Ranking minibinder variants against a Streptomyces peptidase inhibitor family I36 protein

Target sequence: MLAAVVGLTTVGSPALAADGTSDTHCVTVIDGVKAGEKVSGVRSHTCFTGAGAAAQAKSAAPSAAAATELMIWSEHSSWGGVYDRIYGYDGNCDATGYAFNPSTWWSNNLSSFQVLSGCNKSYLSGPRGNGSFTGNVSYVGNTLNDAVTYIKVWNG

Starting binder sequence: DDAKYDPFDNMLDDFLKNPKGSKYKAGPHSKAGKKFKKAMKKLAKIAPKKSKKQARAIGRAEHRQYIAVEKQKKAQRRAKRKAKSQ

Structure prediction before any mutation:
């Protein structure tokens, strides 16, 4: 009765070394902040799940000629879990920058992020407080973790 | 291959090219976060003696272990908030 081959769950799963990231990959495209507005408008938001989701998200991303990749948001610290790639339709990140109100899901789940395309400064705020950062952020801190309702990025 | 598109893989590649340590001093203060940082520091020391593919595999494995813990902790925090809000 020793079905010792049950070890196929551990040894037969060299996939323990496989991708530990989430199956969900998203792409979000936003406009620049218009005069008199506090946040950018959202043009589109698309998510893919399952095997091949990363390739589908990459194919859905706008071309470099059409939009600028500003940020990558990640669900867990150290850039793990579900992620969303944020594109801006108003050129490279400059001193004016871009500002966003994350979706409800991201407001409750964002823990780390990367900045790109000239975006090197960030300001995040939420119900428990705020914080400013330079460069990529491996953890937003206990005050902001899973509690970000406003994000601004710019070139500083 | 989607390594470029995966957020951690890009950071891992940059880390292995130039292992200066974390630029972000305020990281997770959890036991798992400290263990992960220590593993990445060790990886930086052994990486020159490994192939690029081997070094990336080690880093990915450590990251997956860390994220599994963080995923569990986030679920626990969410359960606590739901119970408290009733």
């Amino acid at each position: 009765m020793l079905a010792a081959v049950v070890g196929l769950t551990t040894v037969g799963s060299p996939a323990l070394a496989a991708d530990g990231t989430s199956d969900t990959h998203c792409v979000t495209v936003i406009d620049g902040v218009k005069a008199g507005e506090k946040v950018s408008g959202v043009r589109s938001h698309t998510c893919f799940t399952g095997a091949g989701a990363a390739a589908q998200a990459k194919s859905a991303a706008p071309s470099a000629a059409a939009a600028t990749e500003l940020m990558i948001w990640s669900e867990h610290s150290s850039w793990g879990g579900v992620y969303d790639r944020i594109y801006g339709y108003d050129g490279n990140c400059d001193a004016t920058g871009y500002a966003f109100n994350p979706s409800t899901w991201w407001s409750n789940n964002l823990s780390s992020f990367q900045v790109l395309s000239g975006c090197n400064k960030s300001y995040l705020s939420g119900p428990r407080g705020n914080g400013s950062f330079t460069g990529n952020v491996s953890y937003v801190g206990n005050t902001l973790n899973d509690a970000v309702t406003y994000i601004k990025v710019w070139n500083g | 291959d989607d390594a470029k598109y995966d957020p951690f893989d890009n950071m891992l590649d940059d880390f292995l090219k130039n292992p200066k340590g974390s630029k972000y001093k305020a990281g997770p203060h959890s036991k798992a976060g400290k263990k992960f940082k220590k593993a990445m520091k060790k990886l930086a020391k052994i990486a020159p003696k490994k192939s690029k593919k081997q070094a990336r595999a080690i880093g990915r494995a450590e990251h997956r272990q860390y994220i599994a813990v963080e995923k569990q902790k986030k679920a626990q925090r969410r359960a606590k908030r739901k119970a408290k809000s009733q």

Our target is a peptidase inhibitor family I36 protein from Streptomyces, and our binder is an 86-residue minibinder. Every structure and outcome we discuss comes from computation, and none has been measured.

Let's walk across the site. The binder's first helix sets Tyr5 and Pro7 against a surface that includes target Ala54, Lys58, Ile72, Tyr83 and Arg85. Binder Met11 and the loop residue Tyr24 meet target Trp79. The binder's third helix follows the target loop from Glu75 to Gly80, then brings basic side chains to target Asn108, Asn109 and Asp146. Each round mutates the current lead, meaning the best design so far, and we begin with the starting sequence in that role.

1. P7Q ranks far worse than the starting design. Binder Pro7 rests against target Ile72 and Tyr83, while its backbone hydrogen-bonds to target Gln114. Glutamine replaces a rigid, nonpolar ring with a flexible, polar chain, which plausibly suits this hydrophobic patch poorly. The variant cannot be placed reliably on the target, so we have no new contacts to inspect.

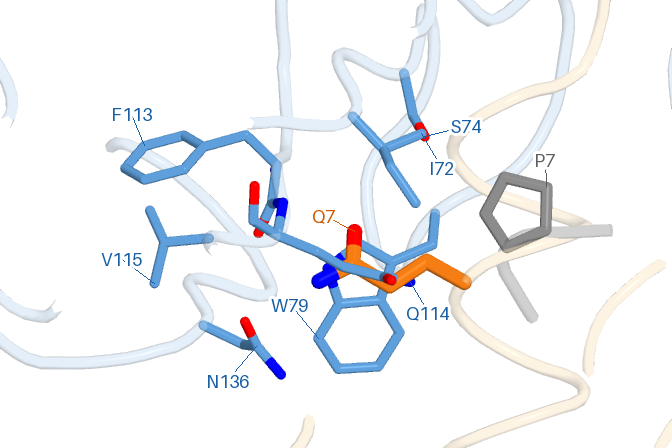
P7Q is overlaid on the earlier pose near target Ile72, Trp79 and Gln114, with the old side chain gray, the new one orange and target residues blue. Only one of the repeated predictions is pictured each time, with dashes for its possible hydrogen bonds; the text counts only contacts that most of the models share.

2. P7I/Y24S/R64K also ranks far worse. In the current lead, binder Pro7 lies on its hydrophobic patch, Tyr24 meets target Trp79, and Arg64 meets target Ala18. The variant has no dependable pose. Isoleucine is nonpolar but lacks proline's ring, and serine offers no aromatic surface, though we cannot separate the three effects.

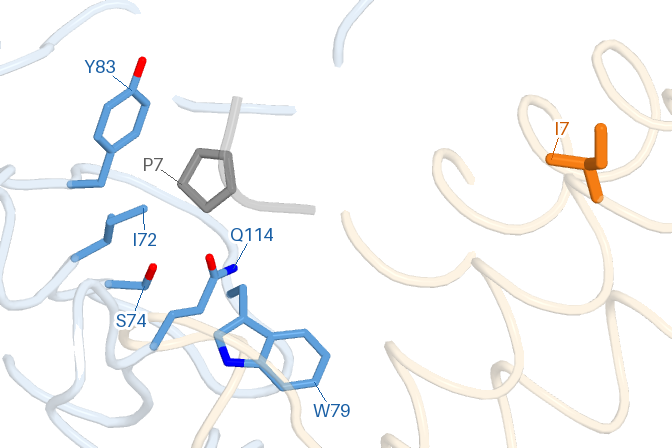
P7I is overlaid on the earlier pose beside target Ile72, Tyr83 and Gln114.

3. With H63S/K71Y, the design ranks worse. Binder His63 hydrogen-bonds to the backbone of target Ser78, whereas the shorter serine makes no lasting contact. Binder Tyr71 keeps lysine's contact with target His76 and adds Ala18. Elsewhere, binder Ile67 gains target Gly20, and binder Tyr66 loses Ser78. The added packing may not repay what is lost around Ser78.

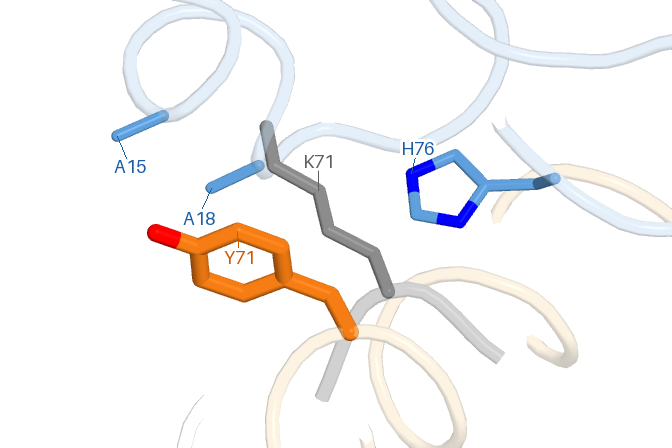
K71Y is shown with target Ala15, Ala18 and His76.

4. Y5F/Y24S ranks far worse. Binder Tyr5 nestles among target Ala54, Ala57, Lys58, Tyr83 and Arg85, and phenylalanine lacks the hydroxyl that bonds to the Ala57 backbone. Y24S again removes the ring facing target Trp79. Either loss could matter, but the variant's placement is too uncertain to tell.

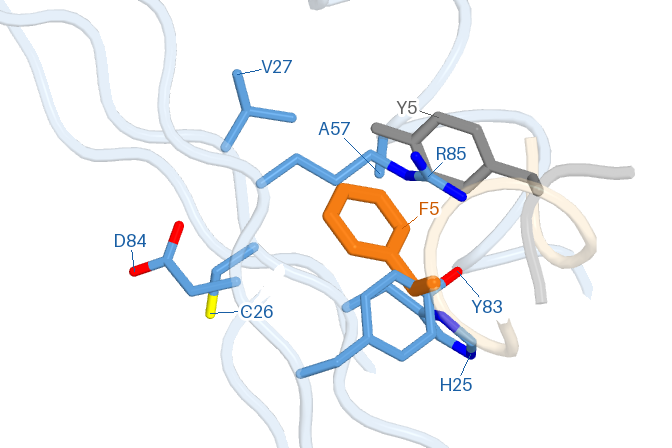
Y5F is overlaid on the earlier pose near target Ala57, Tyr83 and Arg85.

5. D6E ranks far better and becomes the current lead. Binder Asp6 only grazes target Tyr83 and Arg85, but Glu6 lies against target Lys58 and forms salt bridges with both Lys58 and Arg85. The charge is unchanged, so the likely explanation is reach: an extra methylene carries the carboxylate to its partners. The pose also shifts. Binder Ala3 now meets target Ala54 and Ala55 and bonds through its backbone to Tyr83, while binder Tyr5 releases Lys58 and Arg85.

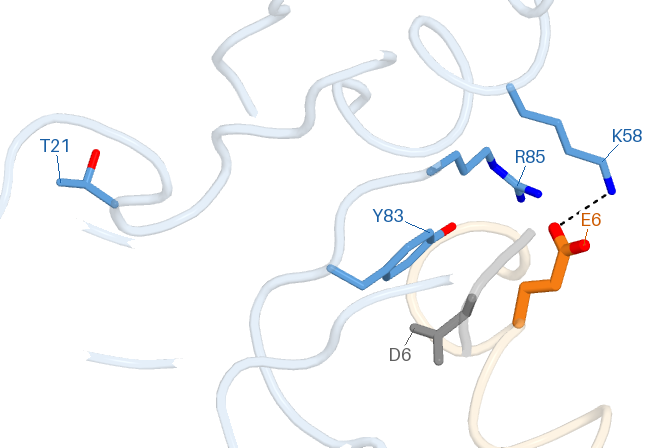
D6E is shown with target Lys58, Tyr83 and Arg85.

6. Against this new lead, D1A/H63S ranks far worse. Binder Asp1 only brushes target Ala55, while binder His63 bonds to the backbone of target Ser78. Serine may again be too short, but without a trustworthy pose or a single mutation to compare, we cannot clear D1A.

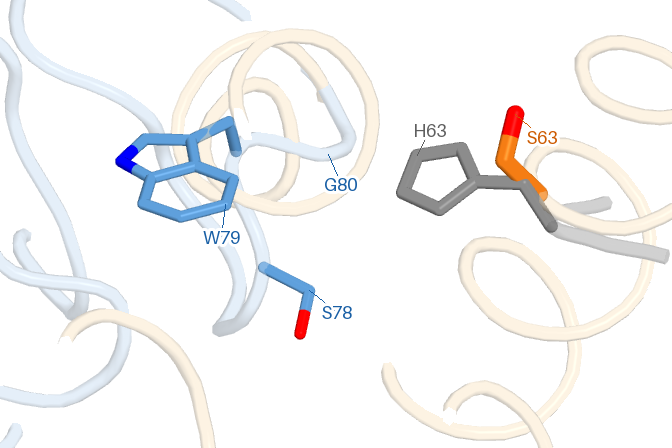
H63S is overlaid on the earlier pose beside target Ser78, Trp79 and Gly80.

7. H63T/K71Y likewise ranks far worse. The mutations replace the binder histidine that bonds to target Ser78 and the binder lysine lying along target His76. Threonine, like serine, may fall short of the target backbone. That remains an inference, since the prediction settles on no clear arrangement.

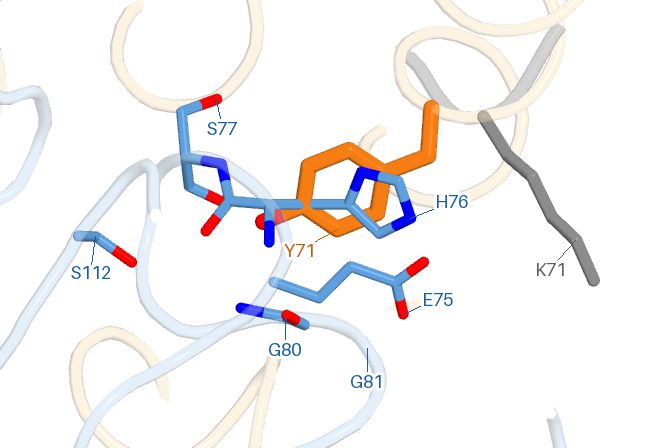
K71Y is overlaid on the earlier pose near target Glu75, His76 and Ser77.

8. D1L/K25R/E70R ranks far worse. Binder Asp1 and Glu70 have little contact with the target, and binder Lys25 uses its backbone to bond to target Ser78 and Ser138. Arginine could in principle do the same, so these contacts do not explain the result, and the variant gives no reliable pose.

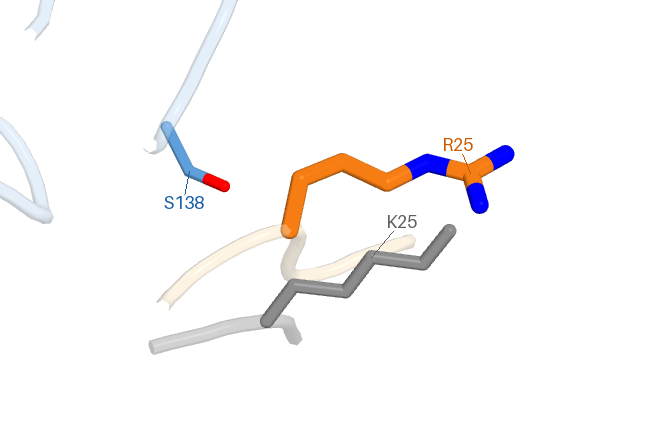
K25R is overlaid on the earlier pose next to target Ser138.

9. With A3W/H63L/K74S, the ranking is again far worse. Binder Lys74 lies against target His76, bonds to the backbones of Glu75 and Asn109, and forms a salt bridge with Asp146. Serine has neither its length nor its charge. Binder Leu63 cannot make histidine's side-chain hydrogen bond, and binder Trp3 might crowd target Ala54 and Ala55. With the complex unresolved, all three remain suspects.

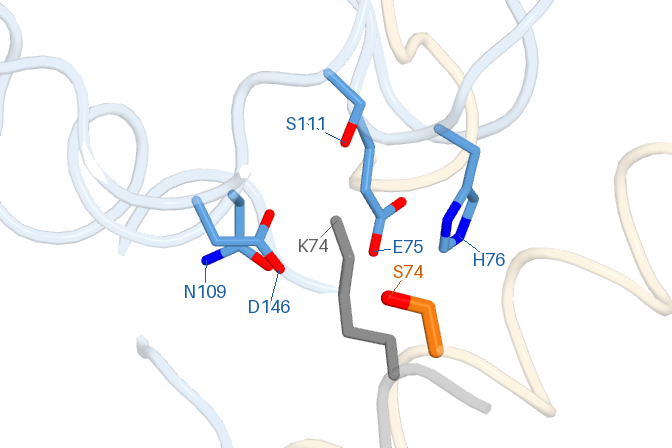
K74S is overlaid on the earlier pose among target Glu75, His76, Asn109 and Asp146.

10. F8D/Y24Q ranks far worse. Binder Tyr24 leans on target Trp79, while binder Phe8 only skims Ser78 and Trp79. Replacing both rings with polar groups may uncover that tryptophan or disturb the binder's own fold. No credible pose emerges to distinguish these possibilities.

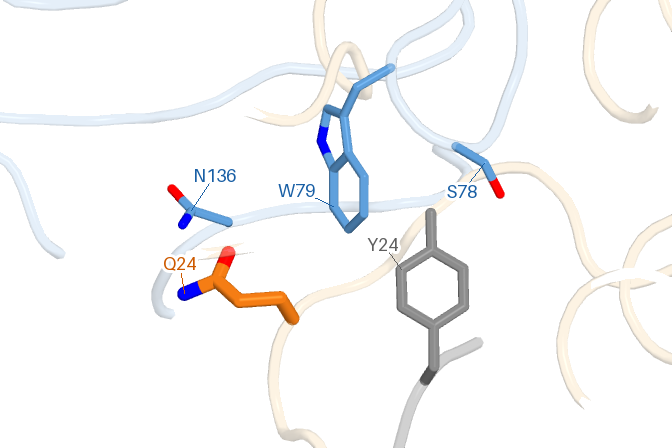
Y24Q is overlaid on the earlier pose near target Ser78, Trp79 and Asn136.

11. K25N/I67M/K74M ranks far worse too. Binder Met67 preserves isoleucine's contacts with target His76 and Gly80, and binder Asn25 keeps the backbone bond to target Ser138 but loses Ser78. Binder Met74 still touches His76, yet gives up the bonds to target Glu75, Asn109 and Asp146. Elsewhere in the binder, Arg81 replaces Arg77 as a partner for Asp146, and Ala3 loses target Ala55 and Tyr83. This suggests that packing cannot replace lysine's charged tip, although K74M is not isolated.

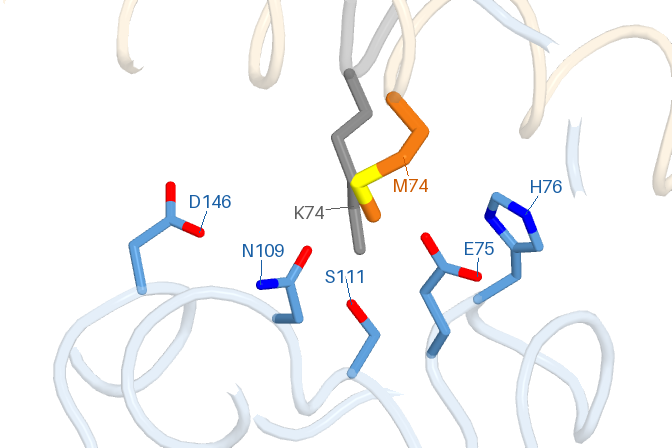
K74M is shown with target Glu75, His76, Asn109 and Asp146.

12. A3P/A26L ranks better, and both mutations join Glu6 in the current lead. Binder Pro3 keeps alanine's contacts with target Ala54, Ala55 and Tyr83. Where binder Ala26 hardly reaches target Ser78, Leu26 rests on Trp79. Binder Asn10 and Tyr24 gain target Gln114, and the binder's Lys23 backbone bonds to target Asn136. In exchange, binder Met11 leaves Gln114 and Asn136, and binder Pro28 leaves target Tyr139. Covering Trp79 may help, but so may the proline or this rearrangement.

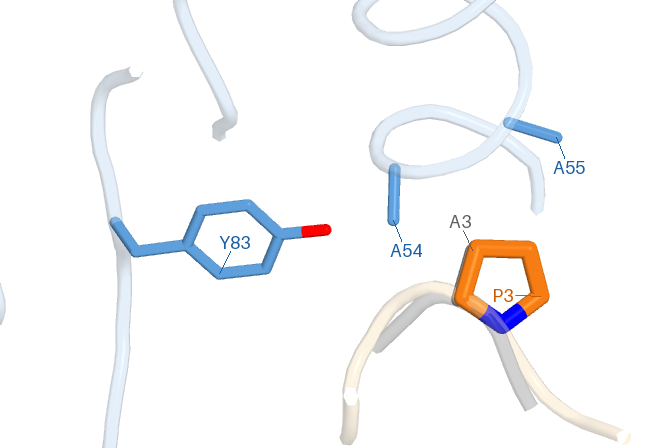
A3P is shown with target Ala54, Ala55 and Tyr83.

13. H63T/I67L/K74H ranks far worse. All three mutations alter the third helix where it follows target His76, Ser78 and Gly80. Histidine is shorter than lysine and mostly neutral, so it probably makes a poor partner for target Asp146. The predicted placement is unreliable, leaving each mutation's share unknown.

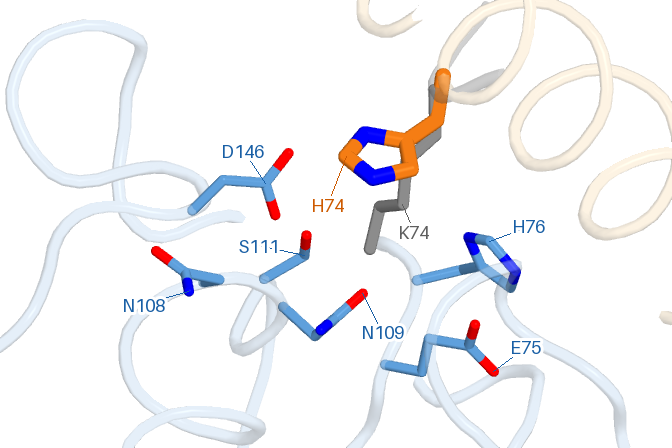
K74H is overlaid on the earlier pose among target Glu75, His76, Asn109 and Asp146.

14. P3A/G27Q/H63Q ranks better and is carried forward as the current lead. Binder position 3 returns to alanine with the same contacts. Binder Gln27 makes a backbone hydrogen bond to target Ser138, which glycine scarcely touches, and binder Gln63 bonds to the backbone of target Trp79 instead of Ser78. Glutamine plausibly offers the polar reach that serine and threonine lack, though no single mutation can take the credit. Binder Glu6 regains packing against target Lys58, while binder Leu26 eases off Trp79 and Tyr66 off Ser78.

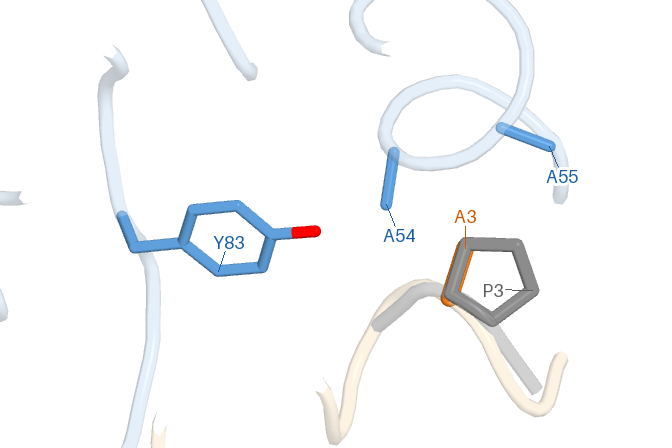
P3A is shown with target Ala54, Ala55 and Tyr83.

15. E6D/Y24Q/K74N ranks far worse. It shortens the binder acid that reaches target Lys58 and Arg85, removes the ring against target Trp79, Gln114 and Asn136, and takes away a charge paired with target Asp146. We have no secure pose, but round 5 suggests that returning to aspartate contributes.

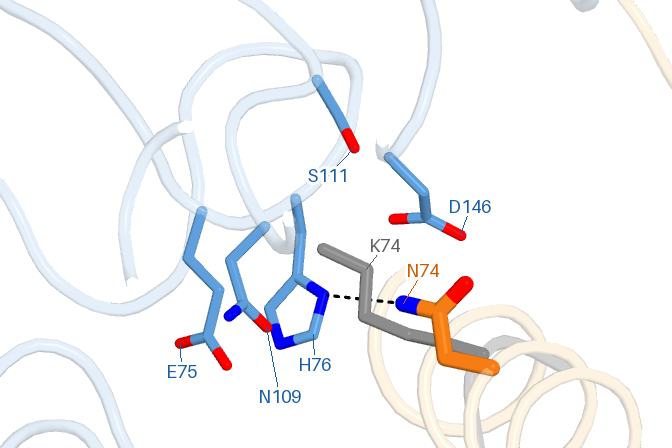
K74N is shown with target Glu75, His76, Asn109 and Asp146.

16. With E6I/F8E/K25E, the design ranks far worse. Isoleucine cannot form binder Glu6's salt bridges. The other mutations introduce acids at binder position 8, near target Trp79, and position 25, whose backbone bonds to target Ser138. Losing the salt bridges is a plausible cause, but the variant's contacts cannot be assigned with confidence.

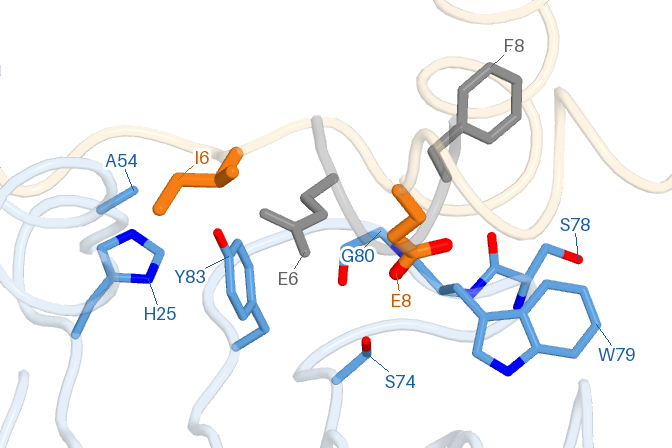
E6I/F8E is overlaid on the earlier pose near target Ala54, Ser78, Trp79 and Tyr83.

17. K25L alone ranks far worse. Binder Leu25 gains contact with target Trp79, but the backbone bond to target Ser138 disappears. Binder Asn10 and Tyr24 lose target Gln114, and binder Lys23 loses target Asn136. Binder Met11 returns to those two residues, and Tyr24's backbone picks up Ser138. Leucine may draw the loop into a less favorable arrangement, so a side chain can matter even where the original contact uses only backbone.

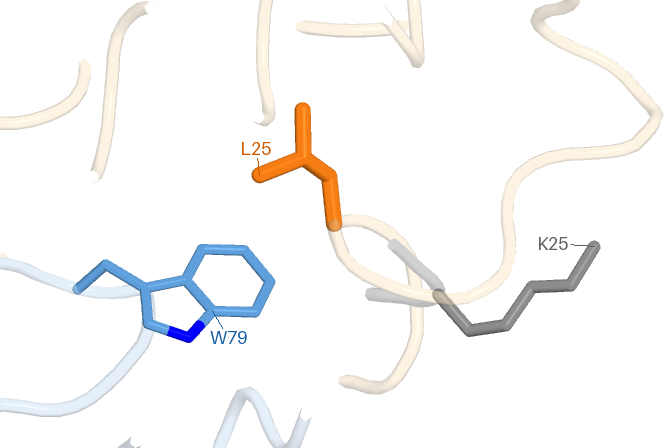
K25L is shown beside target Trp79, with the old binder overlaid on the new pose.

18. L26N/Q27D ranks far worse. Binder position 26 stays at the margin of the interface, while binder Asp27 trades a backbone bond to target Ser138 for side-chain bonds to Ser78 and Ser138. Binder Gln63 also gains a bond to Ser78. As in round 17, however, binder Asn10, Lys23 and Tyr24 lose contacts around target Gln114 and Asn136 as Met11 moves in. The new hydrogen bonds apparently do not compensate.

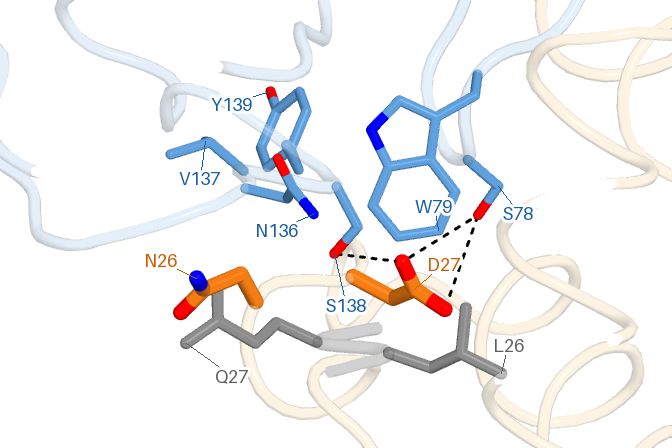
L26N/Q27D is shown with target Ser78, Trp79, Ser138 and Tyr139.

The best design overall comes from round 14. It carries D6E/A26L/G27Q/H63Q, ranks far better than the start, and has a confidently predicted interface.

Final binder sequence: DDAKYEPFDNMLDDFLKNPKGSKYKLQPHSKAGKKFKKAMKKLAKIAPKKSKKQARAIGRAEQRQYIAVEKQKKAQRRAKRKAKSQ

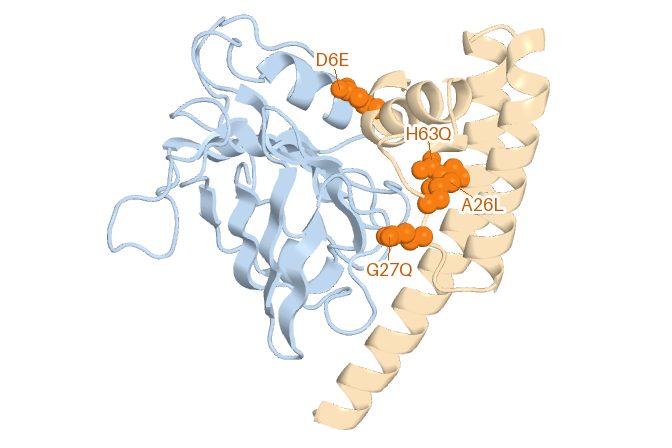
The whole final complex shows the target in pale blue, the binder in pale orange, and the side chains that differ from the start as orange spheres.

So what does this target want? In the binder's first helix, the predictions favor glutamate at position 6, long enough to reach target Lys58 and Arg85, and proline at 7 against target Ile72 and Tyr83. Single mutations support both preferences. At binder position 3, a compact alanine or proline fits beside target Ala54 and Ala55.

In the binder's loop, they favor an aromatic Tyr24 against target Trp79, lysine retained at 25, and a backbone positioned to bond with target Asn136 and Ser138. Leu26 and Gln27 belong to that arrangement, with binder Asn10 bonding to target Gln114 nearby.

Along the third helix, they favor a polar side chain with reach at 63, such as glutamine or histidine, Ile67 and Lys71 against target His76, and a long, positive Lys74 linking target Glu75, Asn109, Ser111 and Asp146. The evidence here, as for Tyr24, comes from combined mutations and is less direct.

For predicted binding, avoid shortening position 6 or 63, removing the ring at 7 or 24, or neutralizing 74. Be wary, too, of a new hydrophobic contact or hydrogen bond in the loop if it costs the contacts around target Gln114 and Asn136.